The target is a bacterial barstar (barnase inhibitor) domain-containing protein: MNTNKKIIDINLLKLKTKQNFLNTLNQELNFPSYFGSNLDALDECMRDLSWIQEKEIILNFNNINKLKDRNSELYHLIHDASSFYKQYWEENNHEKIVTINF

The starting design is a 91-residue minibinder: DDDDDDDDDDADDAQLRFYRRLRRRRRHHHHSSRRARFYSRLYDVVLSIKRDLRILRQQTSDPALIAILKALISILRVMKRFLQYLIVANQ

This is the structural model for those sequences.
Amino acid sequence: MNTNKKIIDINLLKLKTKQNFLNTLNQELNFPSYFGSNLDALDECMRDLSWIQEKEIILNFNNINKLKDRNSELYHLIHDASSFYKQYWEENNHEKIVTINF
Amino acid sequence: DDDDDDDDDDADDAQLRFYRRLRRRRRHHHHSSRRARFYSRLYDVVLSIKRDLRILRQQTSDPALIAILKALISILRVMKRFLQYLIVANQ
Repeated sequence: MNTNKKIIDINLLKLKTKQNFLNTLNQELNFPSYFGSNLDALDECMRDLSWIQEKEIILNFNNINKLKDRNSELYHLIHDASSFYKQYWEENNHEKIVTINF
Repeated sequence: DDDDDDDDDDADDAQLRFYRRLRRRRRHHHHSSRRARFYSRLYDVVLSIKRDLRILRQQTSDPALIAILKALISILRVMKRFLQYLIVANQ
């Protein structure tokens, strides 16, 4: 199943700003060149992911508890956004399986 | 100036507010209402159209067509915000 699964581990402690988060996801998930690099654009891309060939994507946000202590504002941004995307992929009938762990 | 409309701080604030309000409503594993699910489907349609318009904008160098596509994307952003309101209100 290696060609069917993409596992992405992101160390949240390396992130300091909203833009760092956006850039990291852009790079790790290979967002299309039309990505506008803002939260509005992130919403559009994270609910799509059709350009990724793997049928299963596992996105792990590591060290979220340590981020909460260091940067509460960024923690809430990432947690709230990720919760929204996690629920989207869990509730809808999609051909692709996307799992977001944090 | 107008080339930076996708990186609007007010738009990011609105998006964060939507996530926060939705999280608060869904914290208790409540089933979404039939109306909220309908608006969520329409929201997905709006995002799909916006994506297609962004792709078209990248495929043309005609300045008049680029301006039209930017205007359409802006209209759809307003529709997105209205649908976000409806989704939260009907949770």

The target's site combines an acidic stretch (D40, D43, E44, D48), a loop bearing Y34, and a hydrophobic patch (L39, L77, A81, F84) edged by D80. Binder helix 1 covers the patch, helix 2 runs along the acidic stretch to the loop, and helix 3 reaches target D40 and D43. All structures and binding outcomes here are computed, and none has been measured. Each candidate makes substitutions in the parent, the best binder so far, and replaces it only by outperforming it.

Would you expect F18L to loosen this binder's hold on the target? Yes, the predicted hold loosens sharply. Binder F18 rests against target F84, and with leucine the complex can no longer be modelled reliably. Contact between the aromatic rings probably helps seat helix 1.

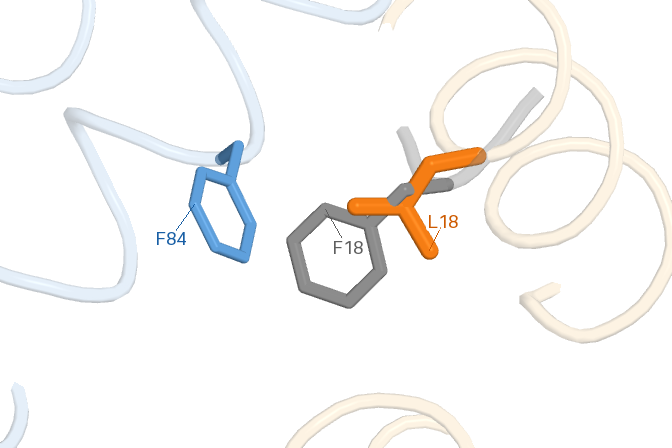
F18L beside target F84, with the old side chain gray, the new one orange and target residues blue. The close-ups each come from a single predicted structure, whose polar contacts are dashed; a bond that most other predictions lack is treated as absent in the text.

Is binding preserved, improved or reduced following D6E and L16M? It is predicted to be preserved. Methionine covers target L39 and L77 as leucine does, consistent with their similar hydrophobic character. Binder D6 only grazes target G36 and N38, while E6 approaches the like charge of target D40.

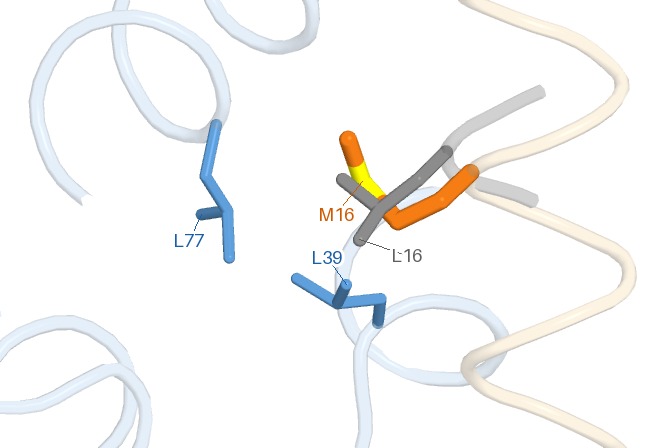
L16M with target L39 and L77.

How does Q58L affect the thermodynamic favourability of binding? It is essentially unaffected in the model. Leucine gives up glutamine's hydrogen bonds to target S33 but still lies against Y34. Those bonds may be dispensable, or offset by new contacts from binder A11 and Q15 to target D40 and D43, respectively.

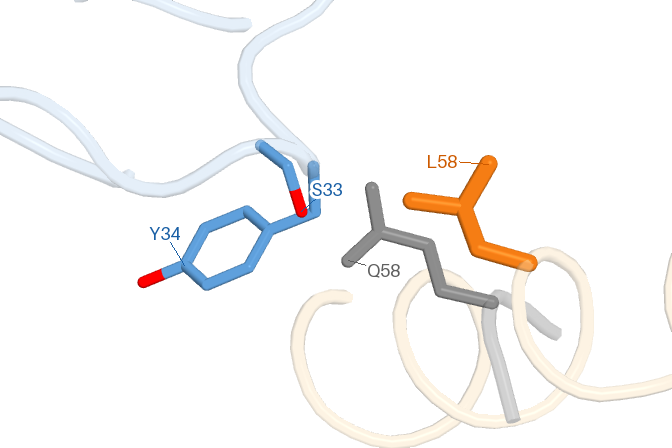
Q58L with target S33 and Y34.

Should D6T weaken the binder's grip? No, the predicted grip is about the same. Threonine makes no lasting target contact, but the aspartate in this loop hardly makes any either. Nearby, binder D8 picks up a hydrogen bond to target N38.

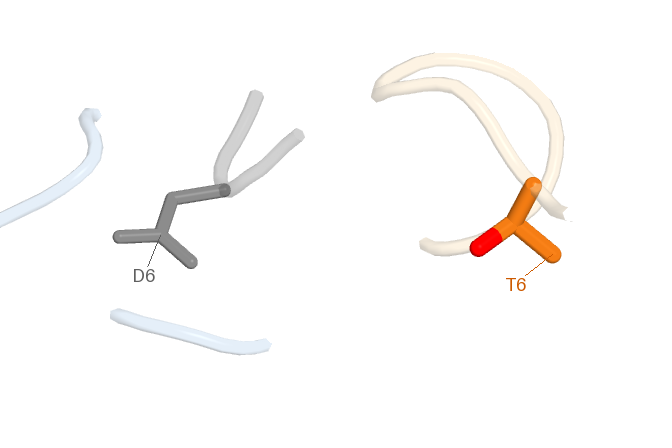
D6T, with the old binder laid onto the new pose and no target residue near enough to draw.

Do F18W and R51M together preserve, improve or reduce binding? They greatly reduce predicted binding, leaving no trustworthy bound arrangement. Tryptophan enlarges the ring facing target F84, and methionine cannot keep arginine's salt bridge to target D48. Either change, or both, could be responsible.

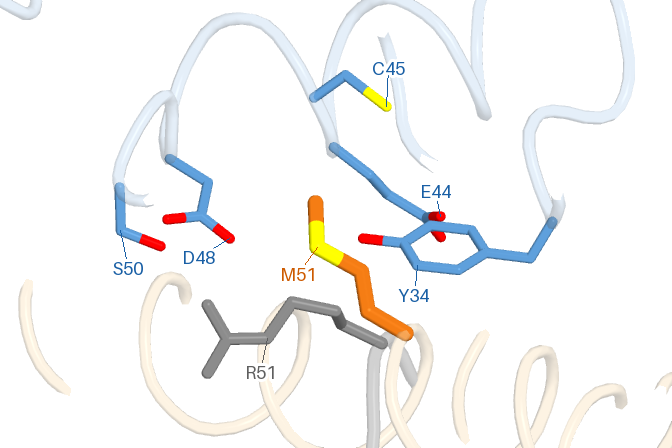
R51M with target Y34, E44, C45, D48 and S50.

What does D44R do to the favourability of binding? It goes down in the prediction. Binder D44 forms a salt bridge with target R47, whereas arginine hydrogen-bonds to target H94 instead. Neither that bond nor a new one from binder R51 to target S50 seems to repay the lost charge pairing.

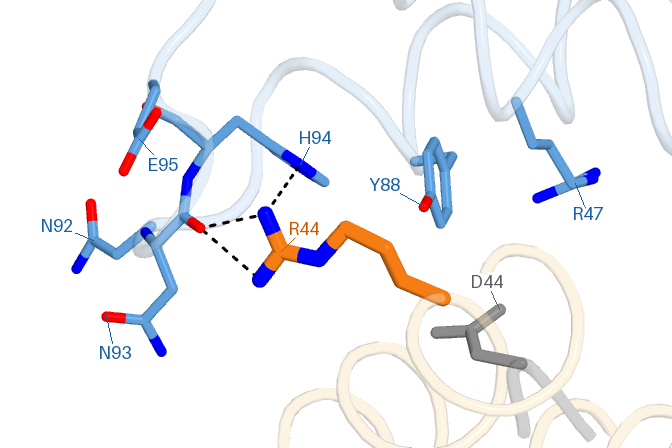
D44R with target residues including R47, Y88 and H94.

Would you expect K80F to loosen the hold? No, the modelled hold barely changes. Lysine on helix 3 forms salt bridges with target D40 and D43, while phenylalanine merely leans on D40. The bridges appear replaceable, perhaps helped by a new hydrogen bond from binder Q15 to target D43.

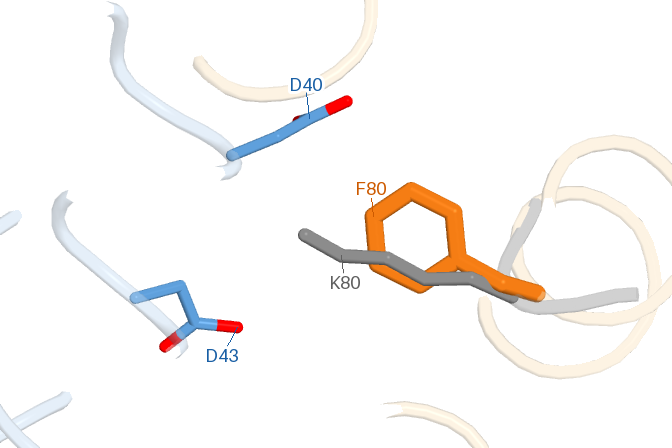
K80F with target D40 and D43.

Is binding preserved, improved or reduced following Y19R and D44R? Predicted binding is greatly reduced, and the binder's placement becomes uncertain. In the parent, Y19 lies against target D80, A81 and F84 and hydrogen-bonds to Y85. The drop exceeds that of D44R alone, suggesting that a charge in this patch adds to the cost of losing the bridge to target R47.

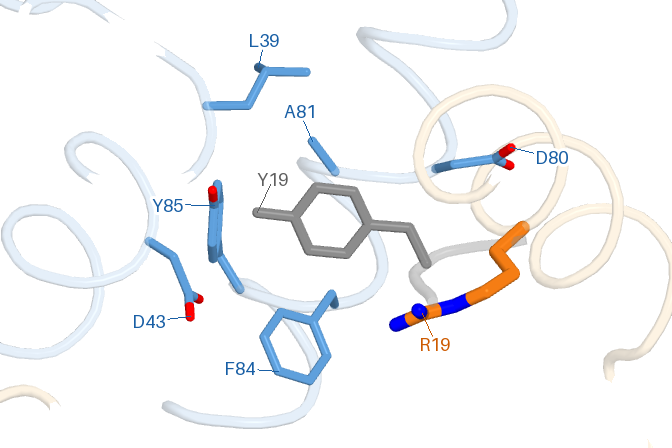
Y19R laid onto the parent's pose, with target residues including D80, A81, F84 and Y85.

How does favourability respond to Y19R with Q58L? It falls steeply in the model, again without a dependable pose. Since Q58L alone is tolerated, Y19R is the likely cause, plausibly because burying a charge beside target A81 and F84 is costly.

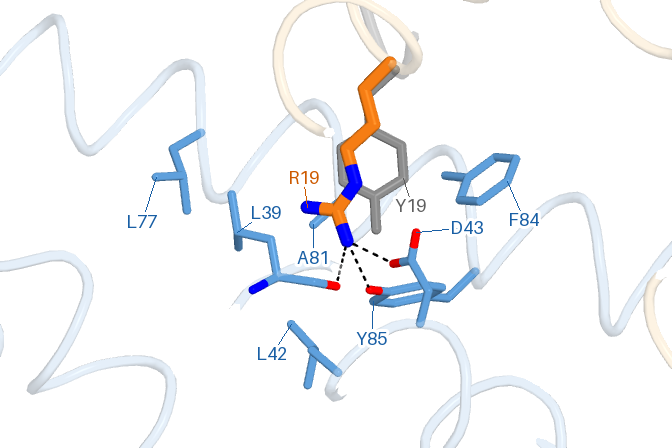
Y19R with target residues including L39, L77, A81 and F84.

Would D12E and R23S slacken the binder's grip? No, the predicted grip stays much the same. E12 keeps the salt bridge to target K18 and the hydrogen bond to the backbone of target L39. S23 replaces arginine's salt bridge to target D80 with a hydrogen bond, so both positions retain polar partners.

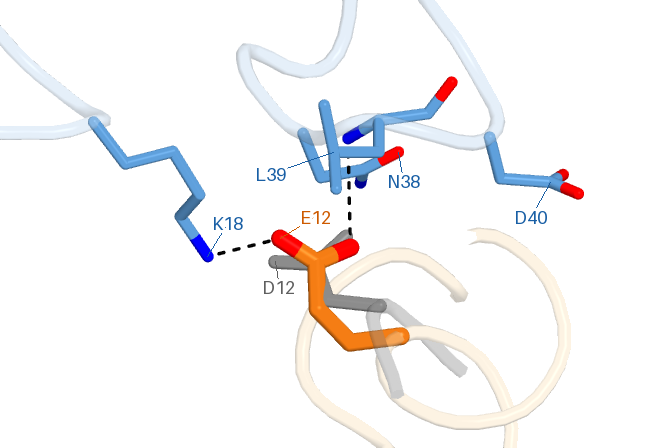
D12E with target K18, N38, L39 and D40.

Does binding hold, improve or decline with F18L and Y19F? It is predicted to decline. L18 loses steady contact with the target, and F19 keeps only target F84, lacking the hydroxyl that bonds to Y85. Binder L16 and R26 also release target L77 and Q87, suggesting a less well seated helix 1. The contacts do not explain why F18L alone fares worse.

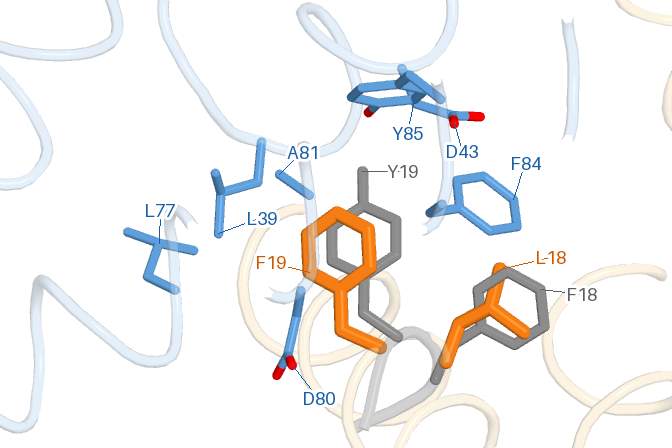
Y19F and F18L with target residues including A81, F84 and Y85.

How do A11D and I55A affect the favourability of binding? It goes up in the prediction, and this candidate becomes the parent. Alanine touches target Y34 as isoleucine does, with less bulk, while position 11 goes from no steady contact to brushing target D40. Binder R51 gains a hydrogen bond to the backbone of target E44. Helix 2 may settle better, but neither substitution can be credited alone.

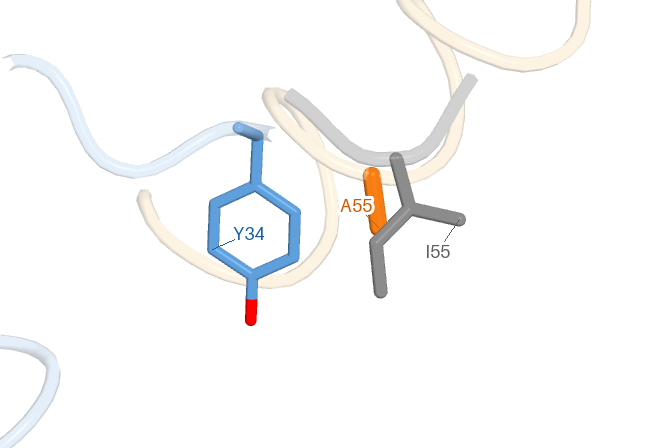
I55A beside target Y34.

Would you expect D9Q and L47V to loosen the hold? No, the predicted hold tightens, and both substitutions are carried forward. Position 9 has no steady target contact before or after. L47 touches target D43 and E44, while valine keeps just E44. Less hydrophobic bulk may suit this acidic surface, though the contacts offer no clear explanation.

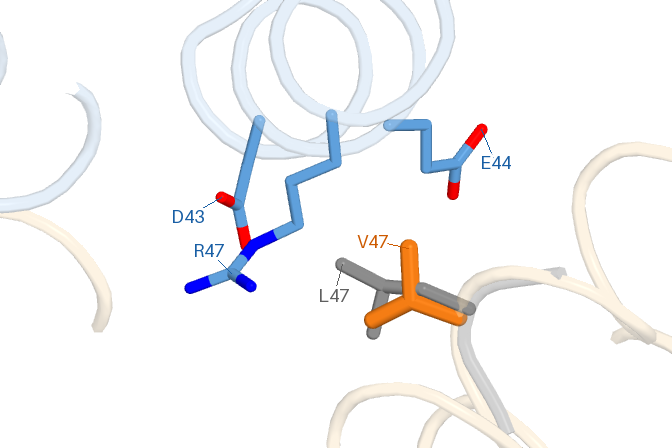
L47V with target D43, E44 and R47.

Is binding preserved, improved or reduced following R26L? It is reduced in the model, so R26 stays. Arginine hydrogen-bonds to target Q87, which leucine scarcely reaches. This edge of the site seems to reward a long polar side chain.

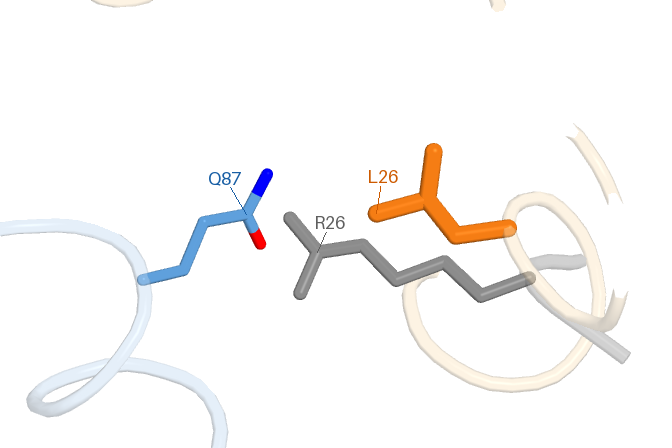
R26L beside target Q87.

What happens to favourability with A55Q and I68L? It is computed to stay about level, and the parent stands. Glutamine lies against target Y34 as alanine does, so small size is apparently not essential there. Position 68 on helix 3 makes no lasting target contact with either side chain.

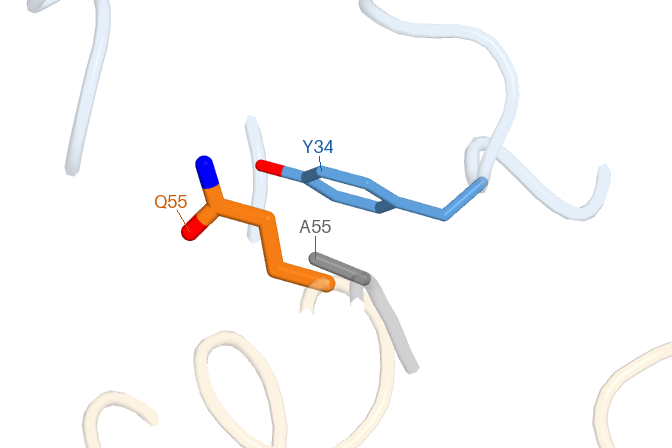
A55Q beside target Y34.

Should Y19M weaken the binder's grip? No, the modelled grip strengthens, making this candidate the parent. Methionine keeps target A81 and F84 while giving up contact with D80 and the hydrogen bond to Y85. Elsewhere, binder Q15 gains a hydrogen bond to target D43, and binder Y43 leaves target F84. A flexible hydrophobic chain may fit this patch better than a rigid ring or a charged group.

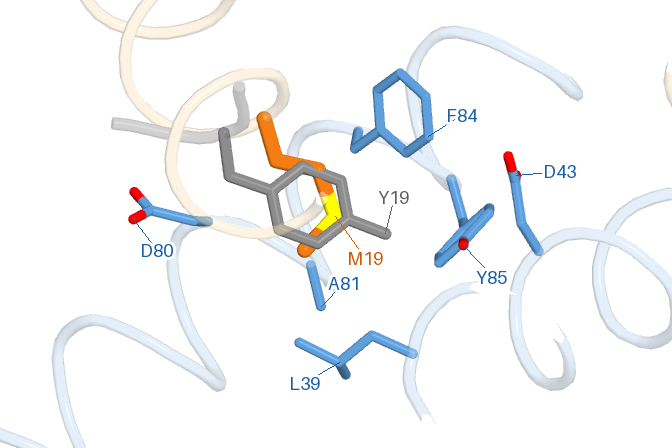
Y19M with target residues including D80, A81, F84 and Y85.

Does R51H preserve, improve or reduce binding? It improves predicted binding and is kept. Arginine's salt bridge to target D48 and bond to the E44 backbone give way to hydrogen bonds with target Y34 and D48. Histidine also adds packing against target C45 and W51, and binder Y43 regains target F84. A compact polar ring seems to fill this spot while satisfying its hydrogen-bonding groups.

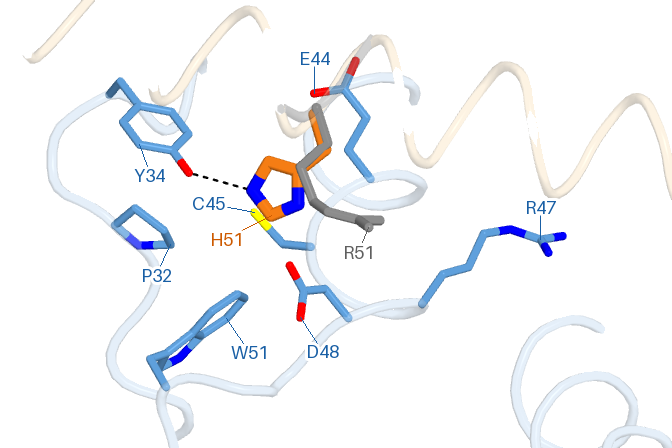
R51H with target residues including Y34, C45, D48 and W51.

How is favourability affected by L16E with Q58A? It is predicted to change little, and neither substitution is kept. Glutamate retains leucine's contact with target L77 and adds L39, while alanine still meets target Y34. Binder V47 also gains contact with target D43.

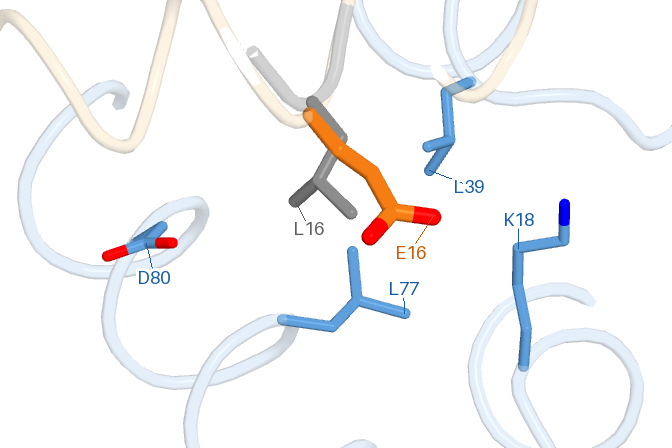
L16E with target K18, L39, L77 and D80.

Would you expect L16E alone to loosen the hold? Yes, the predicted hold loosens, so L16 stays. Glutamate again lies against target L39 and L77, probably poor surroundings for a charge. Binder K50 gains a salt bridge to target D40, but binder D52 nears the like charge of target D48. Why adding Q58A removes the penalty is unclear from the contacts.

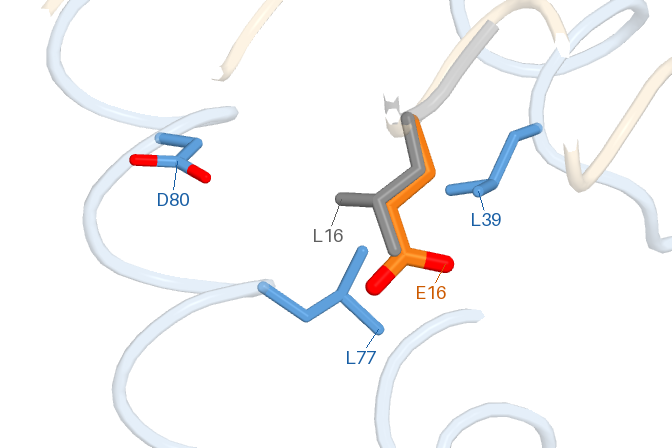
L16E with target L39, L77 and D80.

The best design carries D9Q, A11D, Y19M, L47V, R51H and I55A, has a confidently modelled interface, and is predicted to bind far better than the start: DDDDDDDDQDDDDAQLRFMRRLRRRRRHHHHSSRRARFYSRLYDVVVSIKHDLRALRQQTSDPALIAILKALISILRVMKRFLQYLIVANQ

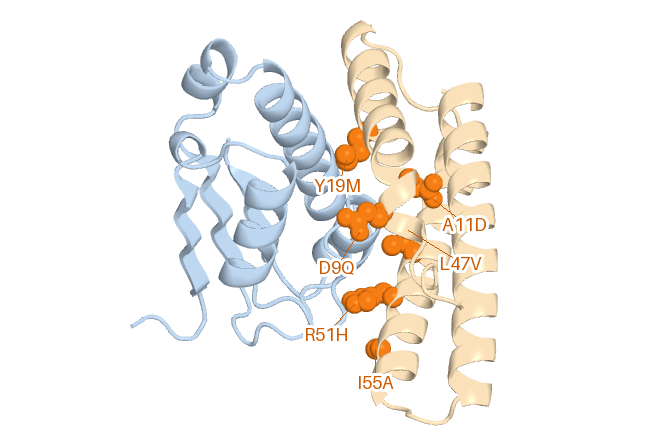
The final complex, with the target pale blue, the binder pale orange and side chains that differ from the start as orange spheres.

The predictions favour a binder whose helix 1 presents a hydrophobic face to target L77, A81 and F84: phenylalanine at 18, methionine at 19, and leucine or methionine at 16. Around that face, they favour an acid at 12 for target K18 and arginine at 26 for target Q87. On helix 2, they favour aspartate at 44 opposite target R47 and histidine at 51 between target Y34 and D48. Valine at 47 and alanine at 55 accompany gains, though only in paired substitutions, while binder positions 6, 23, 58 and 80 tolerate the changes tried.

The changes to avoid, by these predictions, are leucine at 18 or 26, arginine at 19 or 44, F18W combined with R51M, and glutamate at 16 on its own.